Designing an antibody Fv against a YciI family protein

The starting design is an antibody Fv that sits against a largely helical face of a YciI family protein from Vogesella. Heavy-chain CDR-H2 supplies most of the contacts, while light-chain CDR-L3 meets the end of a target helix. All structures and outcomes here are model predictions, not experimental results.

Target: MTTMHHYLYLLHPTRPDMLRSGLSDHEAECISQHTCYLDDLCLAGKVTLFGRTTTNDERVFSMVLVNTGIEDEARRIMQADPVITGGVMRGELFPFRISGMRGMKV

Starting design: VH: QVQLQETGGGLVQPGASMKLSCKASGFSVGKAGMYWVRQRPGQGLEWVAWIAAGSDITDYNDKVKGRATITRDTSSNTAYLQMSSLTSEDTAVYYCARFKREFQYWGQGTTVTVSS VL: DIVLTQTPLTLPVSPGQRATISCRASQSVSELGKSYMQWYQQKPGQPPKLLVYWNSNLASGVPARFSGSGSGTDFTLTIHPVEPEDFATYFCQQGPYVPGTFGGGTKLEIK

The predicted pose of the binder on its target:
């Protein structure tokens, strides 16, 4: 039996002032594609949860919870994220376990 | 208004290949997840392939893995399904579709007949 | 892979009555407090039409006489009252999992 695990990837802007000072056209397009990408992966069951911090300073990050127990699959999903391929964010991947959650409508 | 139109169906011989096209209007195929779903005569629906929005991340039904490829071309706003090594079990109406949470868009389908 | 079994295969009903269609999944299709079961209507020569998404939510433009319910492995689509335009084949589909799987269909027929 395969043990079900998740992978978490964190995204940080490559330009620290990105949100405070405003997005370039390239940054805005990558973020728009990124949102479509993650919405679609959620719909397909490959992403369990994604979101970002609500601060707009250099502490900002996004998180993505990937529904797989296979590191190579999770890394492929992170590396294909439009904000990574477009160079507007950098990613960091962690094995992750959900220890608790309550149901909610988002 | 959103529309999807499949083309490329027809009669093919066993062992041959096919390439189906799905021309979209009203949205960009680059920003949409695209599905191919088929329906064999008198039977239920079966997904075939999916490609994620904004990427080349794909997945396939096990029955077609290794012989199916889903792609898109954003310049022509068209999604494609290419399949090889066709058998009579691949005879079906093939639909392309865009699935959203609250609604879906489907094409009218294109019929592929693999005659023996 | 998740197998969906629909019952009955054929459901004769008169207009004005209630129709109840069942879908049983081989394993739970619920995750994070949500049940990922969809219901579709299909008429001959037409593509499927989404009726219900995520168990109980009506798709855009779908009349309130359609409703979905259930949890875990057992789900139902209810049509009340049945209207003449509702005679069609109905499919359940589990998602969001890729590959999503479909039930074999239930044909709603005039009694």
């Amino acid at each position: 039996m395969t043990t079900m695990h998740h992978y978490l990837y964190l995204l940080h802007p490559t330009r620290p002032d990105m949100l405070r000072s405003g997005l370039s056209d390239h940054e805005a397009e990558c973020i728009s594609q990124h949102t479509c990408y993650l919405d679609d992966l959620c719909l397909a069951g490959k992403v369990t949860l994604f979101g970002r911090t609500t601060t707009n300073d250099e502490r900002v990050f996004s998180m993505v919870l990937v529904n797989t127990g296979i590191e190579d699959e999770a890394r492929r999903i992170m590396q294909a994220d439009p904000v990574i391929t477009g160079g507007v964010m950098r990613g960091e991947l962690f094995p992750f376990r959900i220890s608790g959650m309550r149901g909610m409508k988002v | 208004q959103v529309q999807l139109q499949e083309t490329g169906g027809g009669l093919v011989q066993p062992g041959a290949s096919m390439k189906l096209s799905c021309k979209a209007s009203g949205f960009s195929v680059g920003k949409a997840g695209m599905y191919w779903v088929r329906q064999r005569p008198g039977q239920g629906l079966e997904w075939v392939a999916w490609i994620a929005a904004g990427s080349d991340i794909t997945d396939y039904n096990d029955k077609v893995k290794g012989r199916a490829t889903i792609t898109r071309d954003t310049s022509s706003n068209t999604a494609y399904l290419q399949m090889s090594s066709l058998t009579s079990e691949d005879t079906a109406v093939y639909y392309c579709a865009r699935f959203k949470r609250e609604f879906q868009y489907w094409g009218q389908g294109t019929t592929v007949t693999v005659s023996s | 892979d998740i197998v969906l079994t629909q019952t009955p295969l054929t459901l004769p009903v008169s207009p004005g009555q209630r129709a109840t269609i069942s879908c049983r999944a081989s394993q739970s299709v619920s995750e994070l407090g949500k049940s990922y079961m969809q219901w579709y209507q299909q008429k001959p020569g037409q593509p499927p039409k989404l009726l219900v998404y995520w168990n109980s939510n009506l798709a855009s433009g779908v009349p309130a006489r359609f409703s979905g319910s259930g949890s875990g492995t057992d789900f139902t689509l209810t049509i009340h009252p049945v209207e003449p335009e509702d005679f069609a084949t109905y499919f359940c589909q589990q998602g969001p999992y890729v590959p999503g799987t479909f039930g074999g269909g239930t044909k709603l027929e005039i009694k």

Numbering runs sequentially along each chain. Binder residues are marked heavy-chain or light-chain; unmarked residues belong to the target. Each candidate is made from, and compared with, the best design so far, called the parent.

The first candidate combines heavy-chain Ala53His and Ile57Asp. The alanine lies against Cys36 and Asp40, hydrogen-bonding to the latter through its backbone, and the isoleucine rests on Tyr37, Arg76 and Ala80. This is a much poorer predicted binder, with no reliable pose. Histidine may crowd the helix, or aspartate may pay to bury its charge.

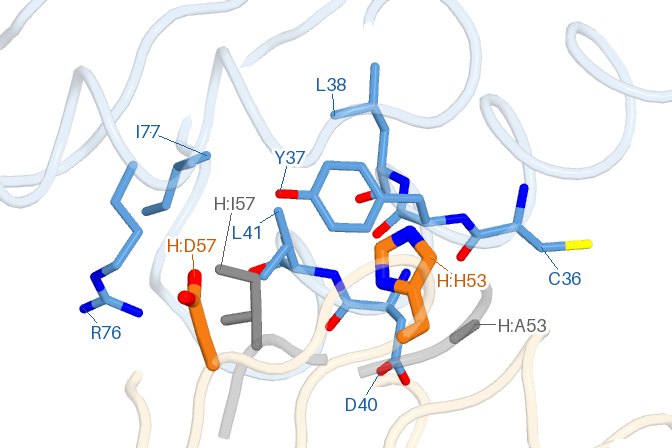
Heavy-chain Ala53His and Ile57Asp overlaid on the parent pose near Cys36, Tyr37 and Asp40, with old side chains gray, new ones orange and target residues blue. Throughout, dashed lines are the polar contacts of just the one model drawn; a bond that most other predictions lack is treated as absent in the text.

Next, heavy-chain Gly33Ala and Ser55Asn accompany light-chain Gly33Arg and Val98Glu. In that order, the old residues graze Asp40, contact Tyr37, graze Gly103, and hold Ala44 through packing and a backbone hydrogen bond. The calculation strongly disfavors the set and finds no clear placement. Added bulk or charge could be responsible.

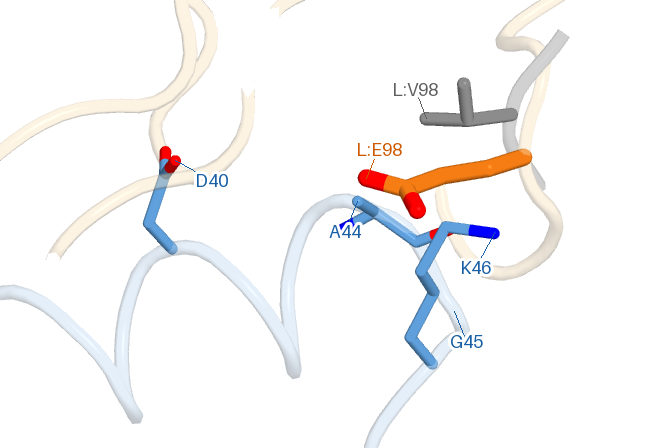
Light-chain Val98Glu overlaid on the parent pose near Ala44 and Lys46.

Heavy-chain Ile57Pro alone replaces the side chain lying on Tyr37, Arg76 and Ala80. The modelled interface deteriorates sharply, and the pose becomes uncertain. Proline has a shorter reach and restricts the backbone, so it probably sacrifices packing or distorts CDR-H2.

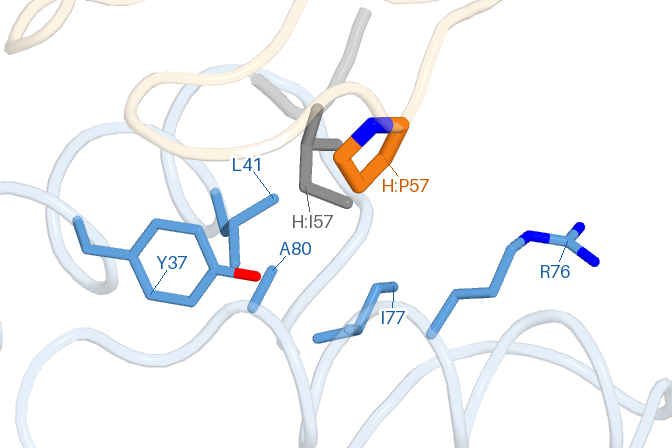
Heavy-chain Ile57Pro beside Tyr37, Arg76 and Ala80.

Heavy-chain Gly33Met and Gly54Asp add side chains where the first glycine brushes Asp40 and the second Ala80 and Pro82. The result is a far poorer predicted binder that fails to settle on the target. Methionine may be too large, or aspartate too polar for its surroundings.

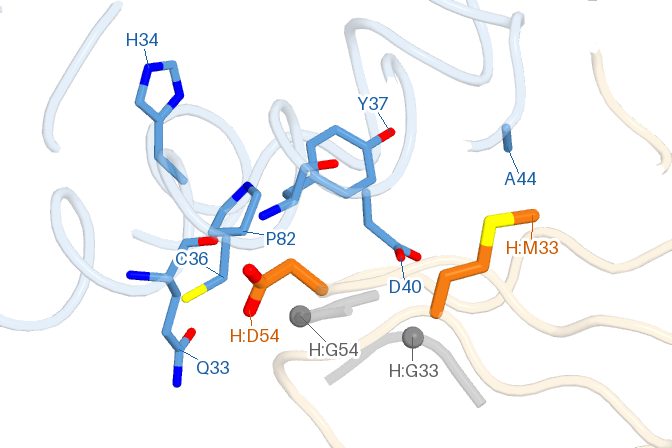
Heavy-chain Gly33Met and Gly54Asp overlaid on the parent pose near Tyr37, Asp40 and Pro82.

Heavy-chain Ile57Leu reshapes the contact with Tyr37, Arg76 and Ala80, while light-chain Tyr97Ile replaces a ring that only skims Ala44. The modelled interface improves, and this candidate becomes the parent. Leucine rests on Tyr37, the new isoleucine brushes Leu43, and light-chain Val98 loses its packing against Ala44. These contacts do not explain the gain, and neither change can be credited alone.

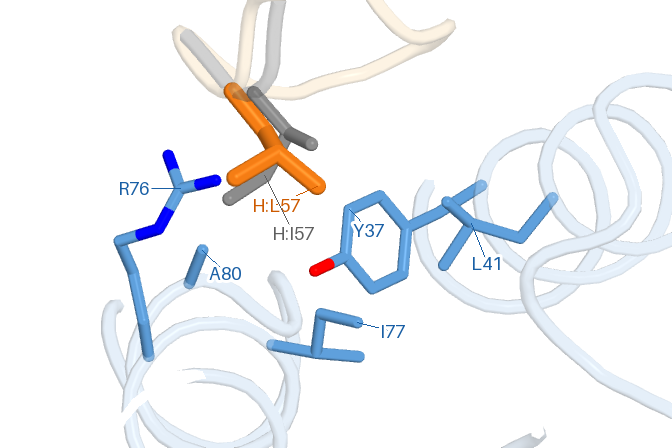
Heavy-chain Ile57Leu beside Tyr37, Arg76 and Ala80.

Heavy-chain Trp50Ser, Ala53Val and Leu57Phe come with light-chain Glu31Asp. The tryptophan hydrogen-bonds to Asp40 and covers it, Leu41, Ala44 and Lys46. The alanine meets Cys36 and Asp40, the leucine meets Tyr37, and the glutamate grazes Met4 and Asn67. This combination is heavily disfavored by the calculation, with no dependable pose. Losing the broad indole surface is one plausible cause.

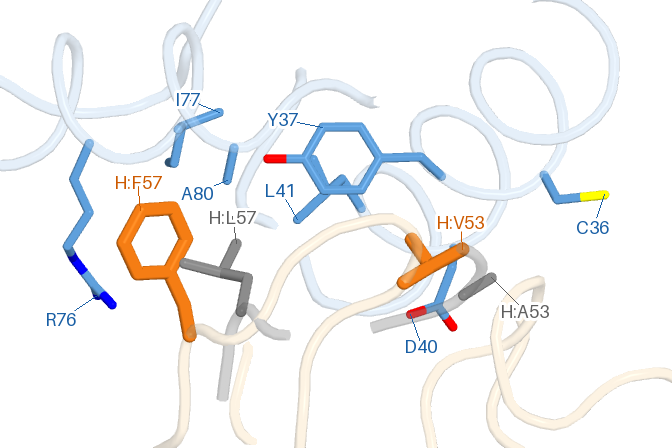
Heavy-chain Ala53Val and Leu57Phe overlaid on the parent pose near Cys36, Tyr37 and Asp40.

Light-chain Pro96Ile removes a ring nestled against Ala44 and Gly45. The candidate is a much poorer predicted binder, and its position is unresolved. Since isoleucine is also nonpolar, proline likely contributes through its compact shape or its restraint of the loop.

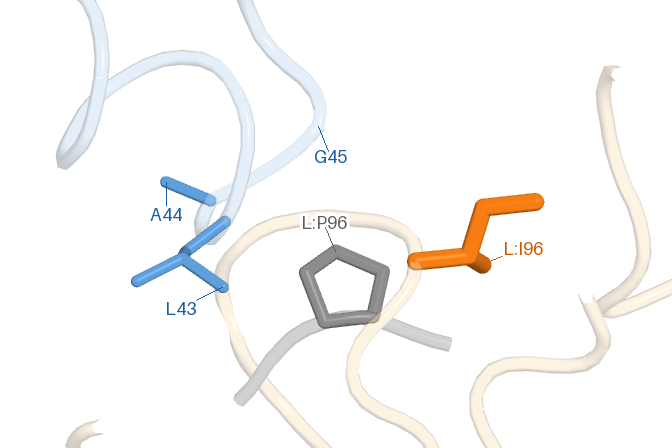
Light-chain Pro96Ile beside Leu43, Ala44 and Gly45.

Heavy-chain Ala53Val, Gly54Ser and Lys100Gln join light-chain Glu31Arg. The alanine sits on Cys36 and Asp40; the others make glancing contacts, glycine with Gln33 and Pro82, lysine with Leu43, and glutamate with Met4 and Asn67. The modelled interface deteriorates greatly, leaving no trustworthy contacts. Valine's branching may crowd the helix, though that change is not isolated.

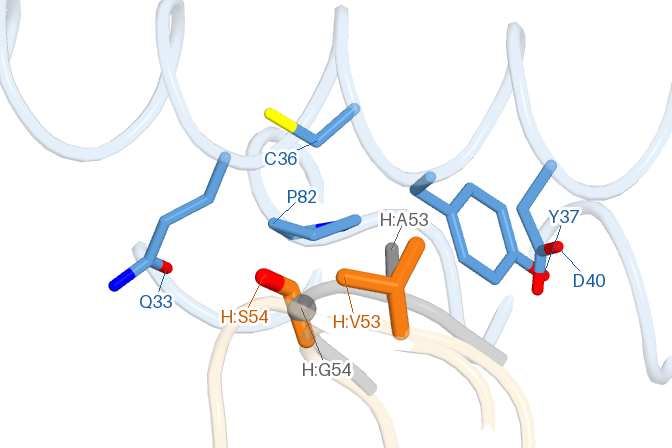
Heavy-chain Ala53Val and Gly54Ser near Gln33, Cys36 and Asp40.

Heavy-chain Tyr35Pro and Ala52Leu are paired with light-chain Leu32Asp and Ile97Met. The tyrosine skims Asp40 and Ala44, the alanine contacts Tyr37, the leucine contacts Met101, and the isoleucine grazes Leu43. The calculation strongly disfavors this candidate. Proline makes no stable contact, but the new leucine reaches Leu41, aspartate hydrogen-bonds to Thr48, methionine forms a backbone bond with Leu43, and the backbone of heavy-chain Gly33 bonds to Asp40. Meanwhile, heavy-chain Trp50 loses its Asp40 hydrogen bond and its packing against Leu41 and Lys46. The added contacts apparently cannot repay disruption at the centre.

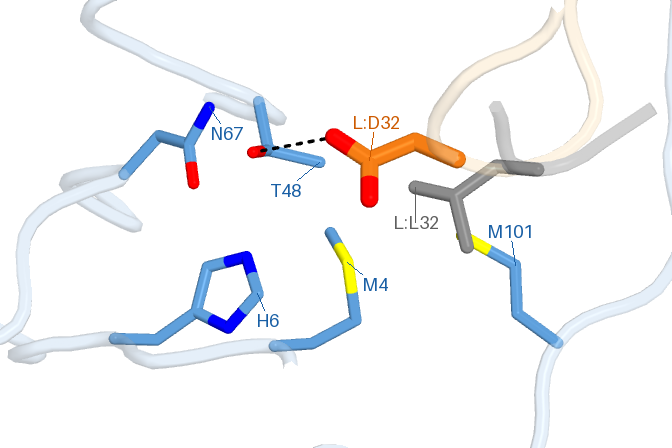
Light-chain Leu32Asp beside Thr48 and Met101.

Heavy-chain Asp59Pro replaces the salt-bridge partner of Lys46. A far poorer predicted binder results, without a defined pose. Proline presumably gives up the charge pair without compensation, and may also strain the backbone.

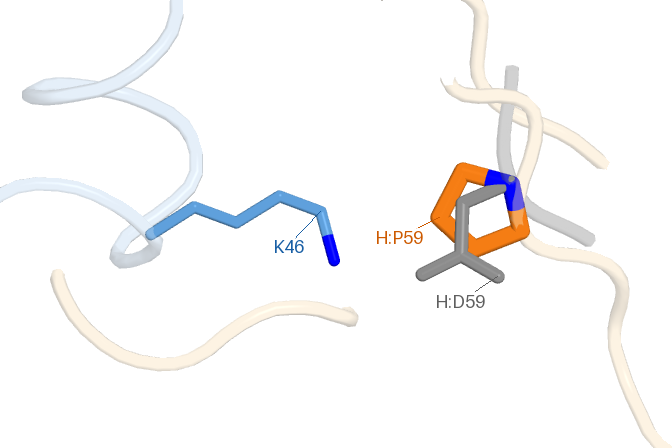
Heavy-chain Asp59Pro overlaid on the parent pose near Lys46.

Heavy-chain Trp50Tyr and Ala53Phe alter two residues that cover and hydrogen-bond to Asp40. With them, light-chain Glu31Ile and Pro96Asn replace a faint contact with Met4 and Asn67 and the ring against Ala44 and Gly45. The modelled interface deteriorates severely, and no convincing arrangement emerges. Phenylalanine may not fit the alanine's space, but several contacts are disturbed together.

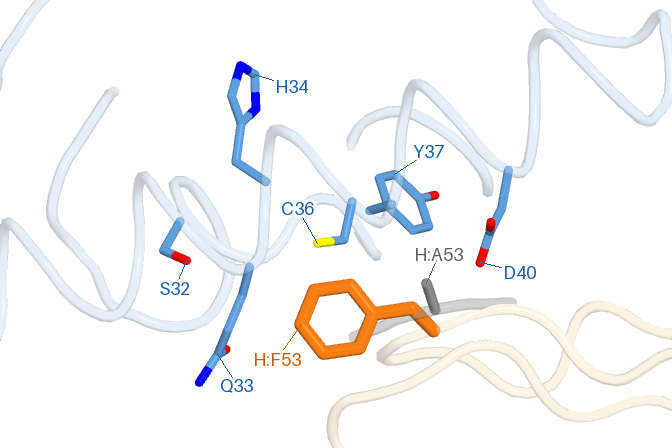
Heavy-chain Ala53Phe beside Cys36, Tyr37 and Asp40.

Another candidate carries heavy-chain Lys31Ser, Tyr35Phe and Ser55Ala with light-chain Pro96Tyr. The lysine pairs with Glu29, the tyrosine brushes Asp40 and Ala44, the serine contacts Tyr37 and hydrogen-bonds to the Ala80 backbone, and the proline meets Ala44 and Gly45. It is a much poorer predicted binder and cannot be placed reliably. Losing the proline may suffice, given the earlier single change there.

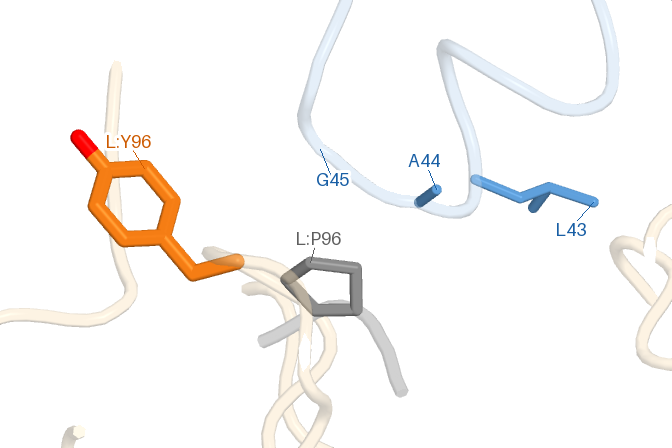
Light-chain Pro96Tyr overlaid on the parent pose near Ala44 and Gly45.

Heavy-chain Gly54Phe and Asp59Phe come with light-chain Val98Thr and Pro99Thr. The glycine grazes Gln33 and Pro82, the aspartate pairs with Lys46, the valine skims Ala44 through Lys46, and the proline brushes Ala44. The calculation strongly favors this candidate, making it the parent.

Heavy-chain Phe54 now lies on Gln33 and Cys36, and heavy-chain Phe59 on Leu41, Lys46 and Ile77. Light-chain Thr98 meets Leu43, and light-chain Thr99 hydrogen-bonds to the Ala44 backbone. Asp40 gains a backbone hydrogen bond from heavy-chain Gly33 and a salt bridge with heavy-chain Lys100, while heavy-chain Arg101 reaches Leu43. The Glu29 and Lys46 salt bridges disappear, and heavy-chain Trp50 loses its Asp40 bond and Lys46 contact. Burying more nonpolar surface while giving Asp40 new partners probably outweighs these losses, though the credit belongs to the set.

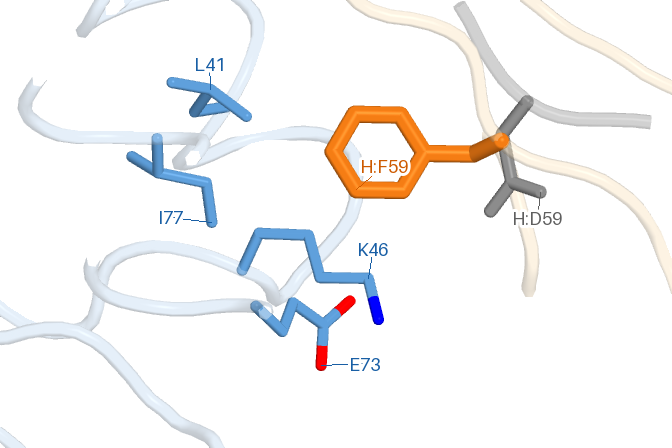
Heavy-chain Asp59Phe beside Leu41, Lys46 and Ile77.

Heavy-chain Phe54Asp exchanges the ring on Gln33 and Cys36 for a carboxylate. The modelled interface deteriorates sharply, with no secure pose. Lost packing is a likely reason, and negative charge near Asp40 may add to the cost.

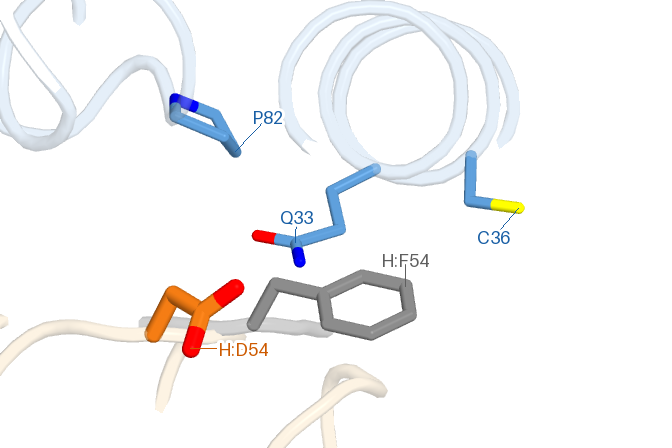
Heavy-chain Phe54Asp beside Gln33, Cys36 and Pro82.

Heavy-chain Leu57Arg and Arg101Tyr replace a leucine that now spans Tyr37, Arg76, Ile77 and Ala80 and an arginine resting on Leu43. The pair gives a far poorer predicted binder in a different pose. The new arginine only grazes Leu23 and Ile31, while the tyrosine contacts Tyr37 and hydrogen-bonds to Gln33 and Asp40. A long, positive side chain probably suits the leucine's patch poorly, especially beside Arg76.

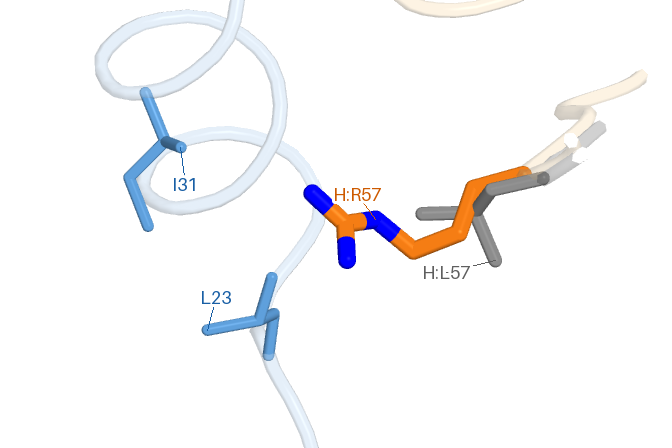
Heavy-chain Leu57Arg near Leu23 and Ile31, with the parent overlaid on the candidate's pose.

Heavy-chain Gly33Ser adds a small side chain where the backbone hydrogen-bonds to Asp40. This is a better predicted binder, and the change is kept. Serine both hydrogen-bonds to Asp40 and packs against it, suggesting that it fills a small gap with a suitable polar group. Alanine and methionine lack its hydroxyl, but they appear only with other changes and in an earlier parent.

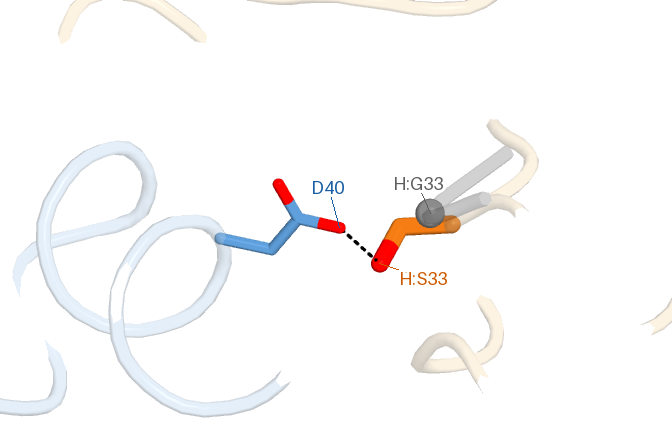
Heavy-chain Gly33Ser beside Asp40.

This candidate is the best overall, a far better predicted binder than the start, with a confidently modelled interface. It carries heavy-chain Gly33Ser, Gly54Phe, Ile57Leu and Asp59Phe, and light-chain Tyr97Ile, Val98Thr and Pro99Thr.

Final design: VH: QVQLQETGGGLVQPGASMKLSCKASGFSVGKASMYWVRQRPGQGLEWVAWIAAFSDLTFYNDKVKGRATITRDTSSNTAYLQMSSLTSEDTAVYYCARFKREFQYWGQGTTVTVSS VL: DIVLTQTPLTLPVSPGQRATISCRASQSVSELGKSYMQWYQQKPGQPPKLLVYWNSNLASGVPARFSGSGSGTDFTLTIHPVEPEDFATYFCQQGPITTGTFGGGTKLEIK

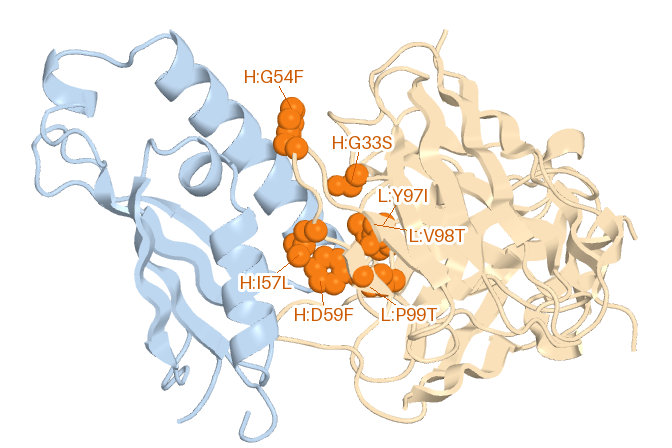
The final complex, with the target pale blue, the binder pale orange and side chains that differ from the start as orange spheres.

Against this target, the predictions favor a largely nonpolar CDR-H2: aromatic rings at heavy-chain 50, 54 and 59 and leucine at heavy-chain 57, together covering Cys36, Tyr37, Leu41 and Ile77. They favor polar partners for Asp40, a small hydroxyl at heavy-chain 33 and a positive charge at heavy-chain 100. Around Leu43 to Gly45, they favor keeping light-chain Pro96, followed by isoleucine and two threonines that provide packing and hydrogen bonds to the target backbone.

The calculation disfavors proline at heavy-chain 57 or 59 and aspartate at heavy-chain 54. Charge at heavy-chain 57, enlargement of heavy-chain Ala53 and replacement of heavy-chain Trp50 also look worth avoiding, although that evidence comes only from combined changes.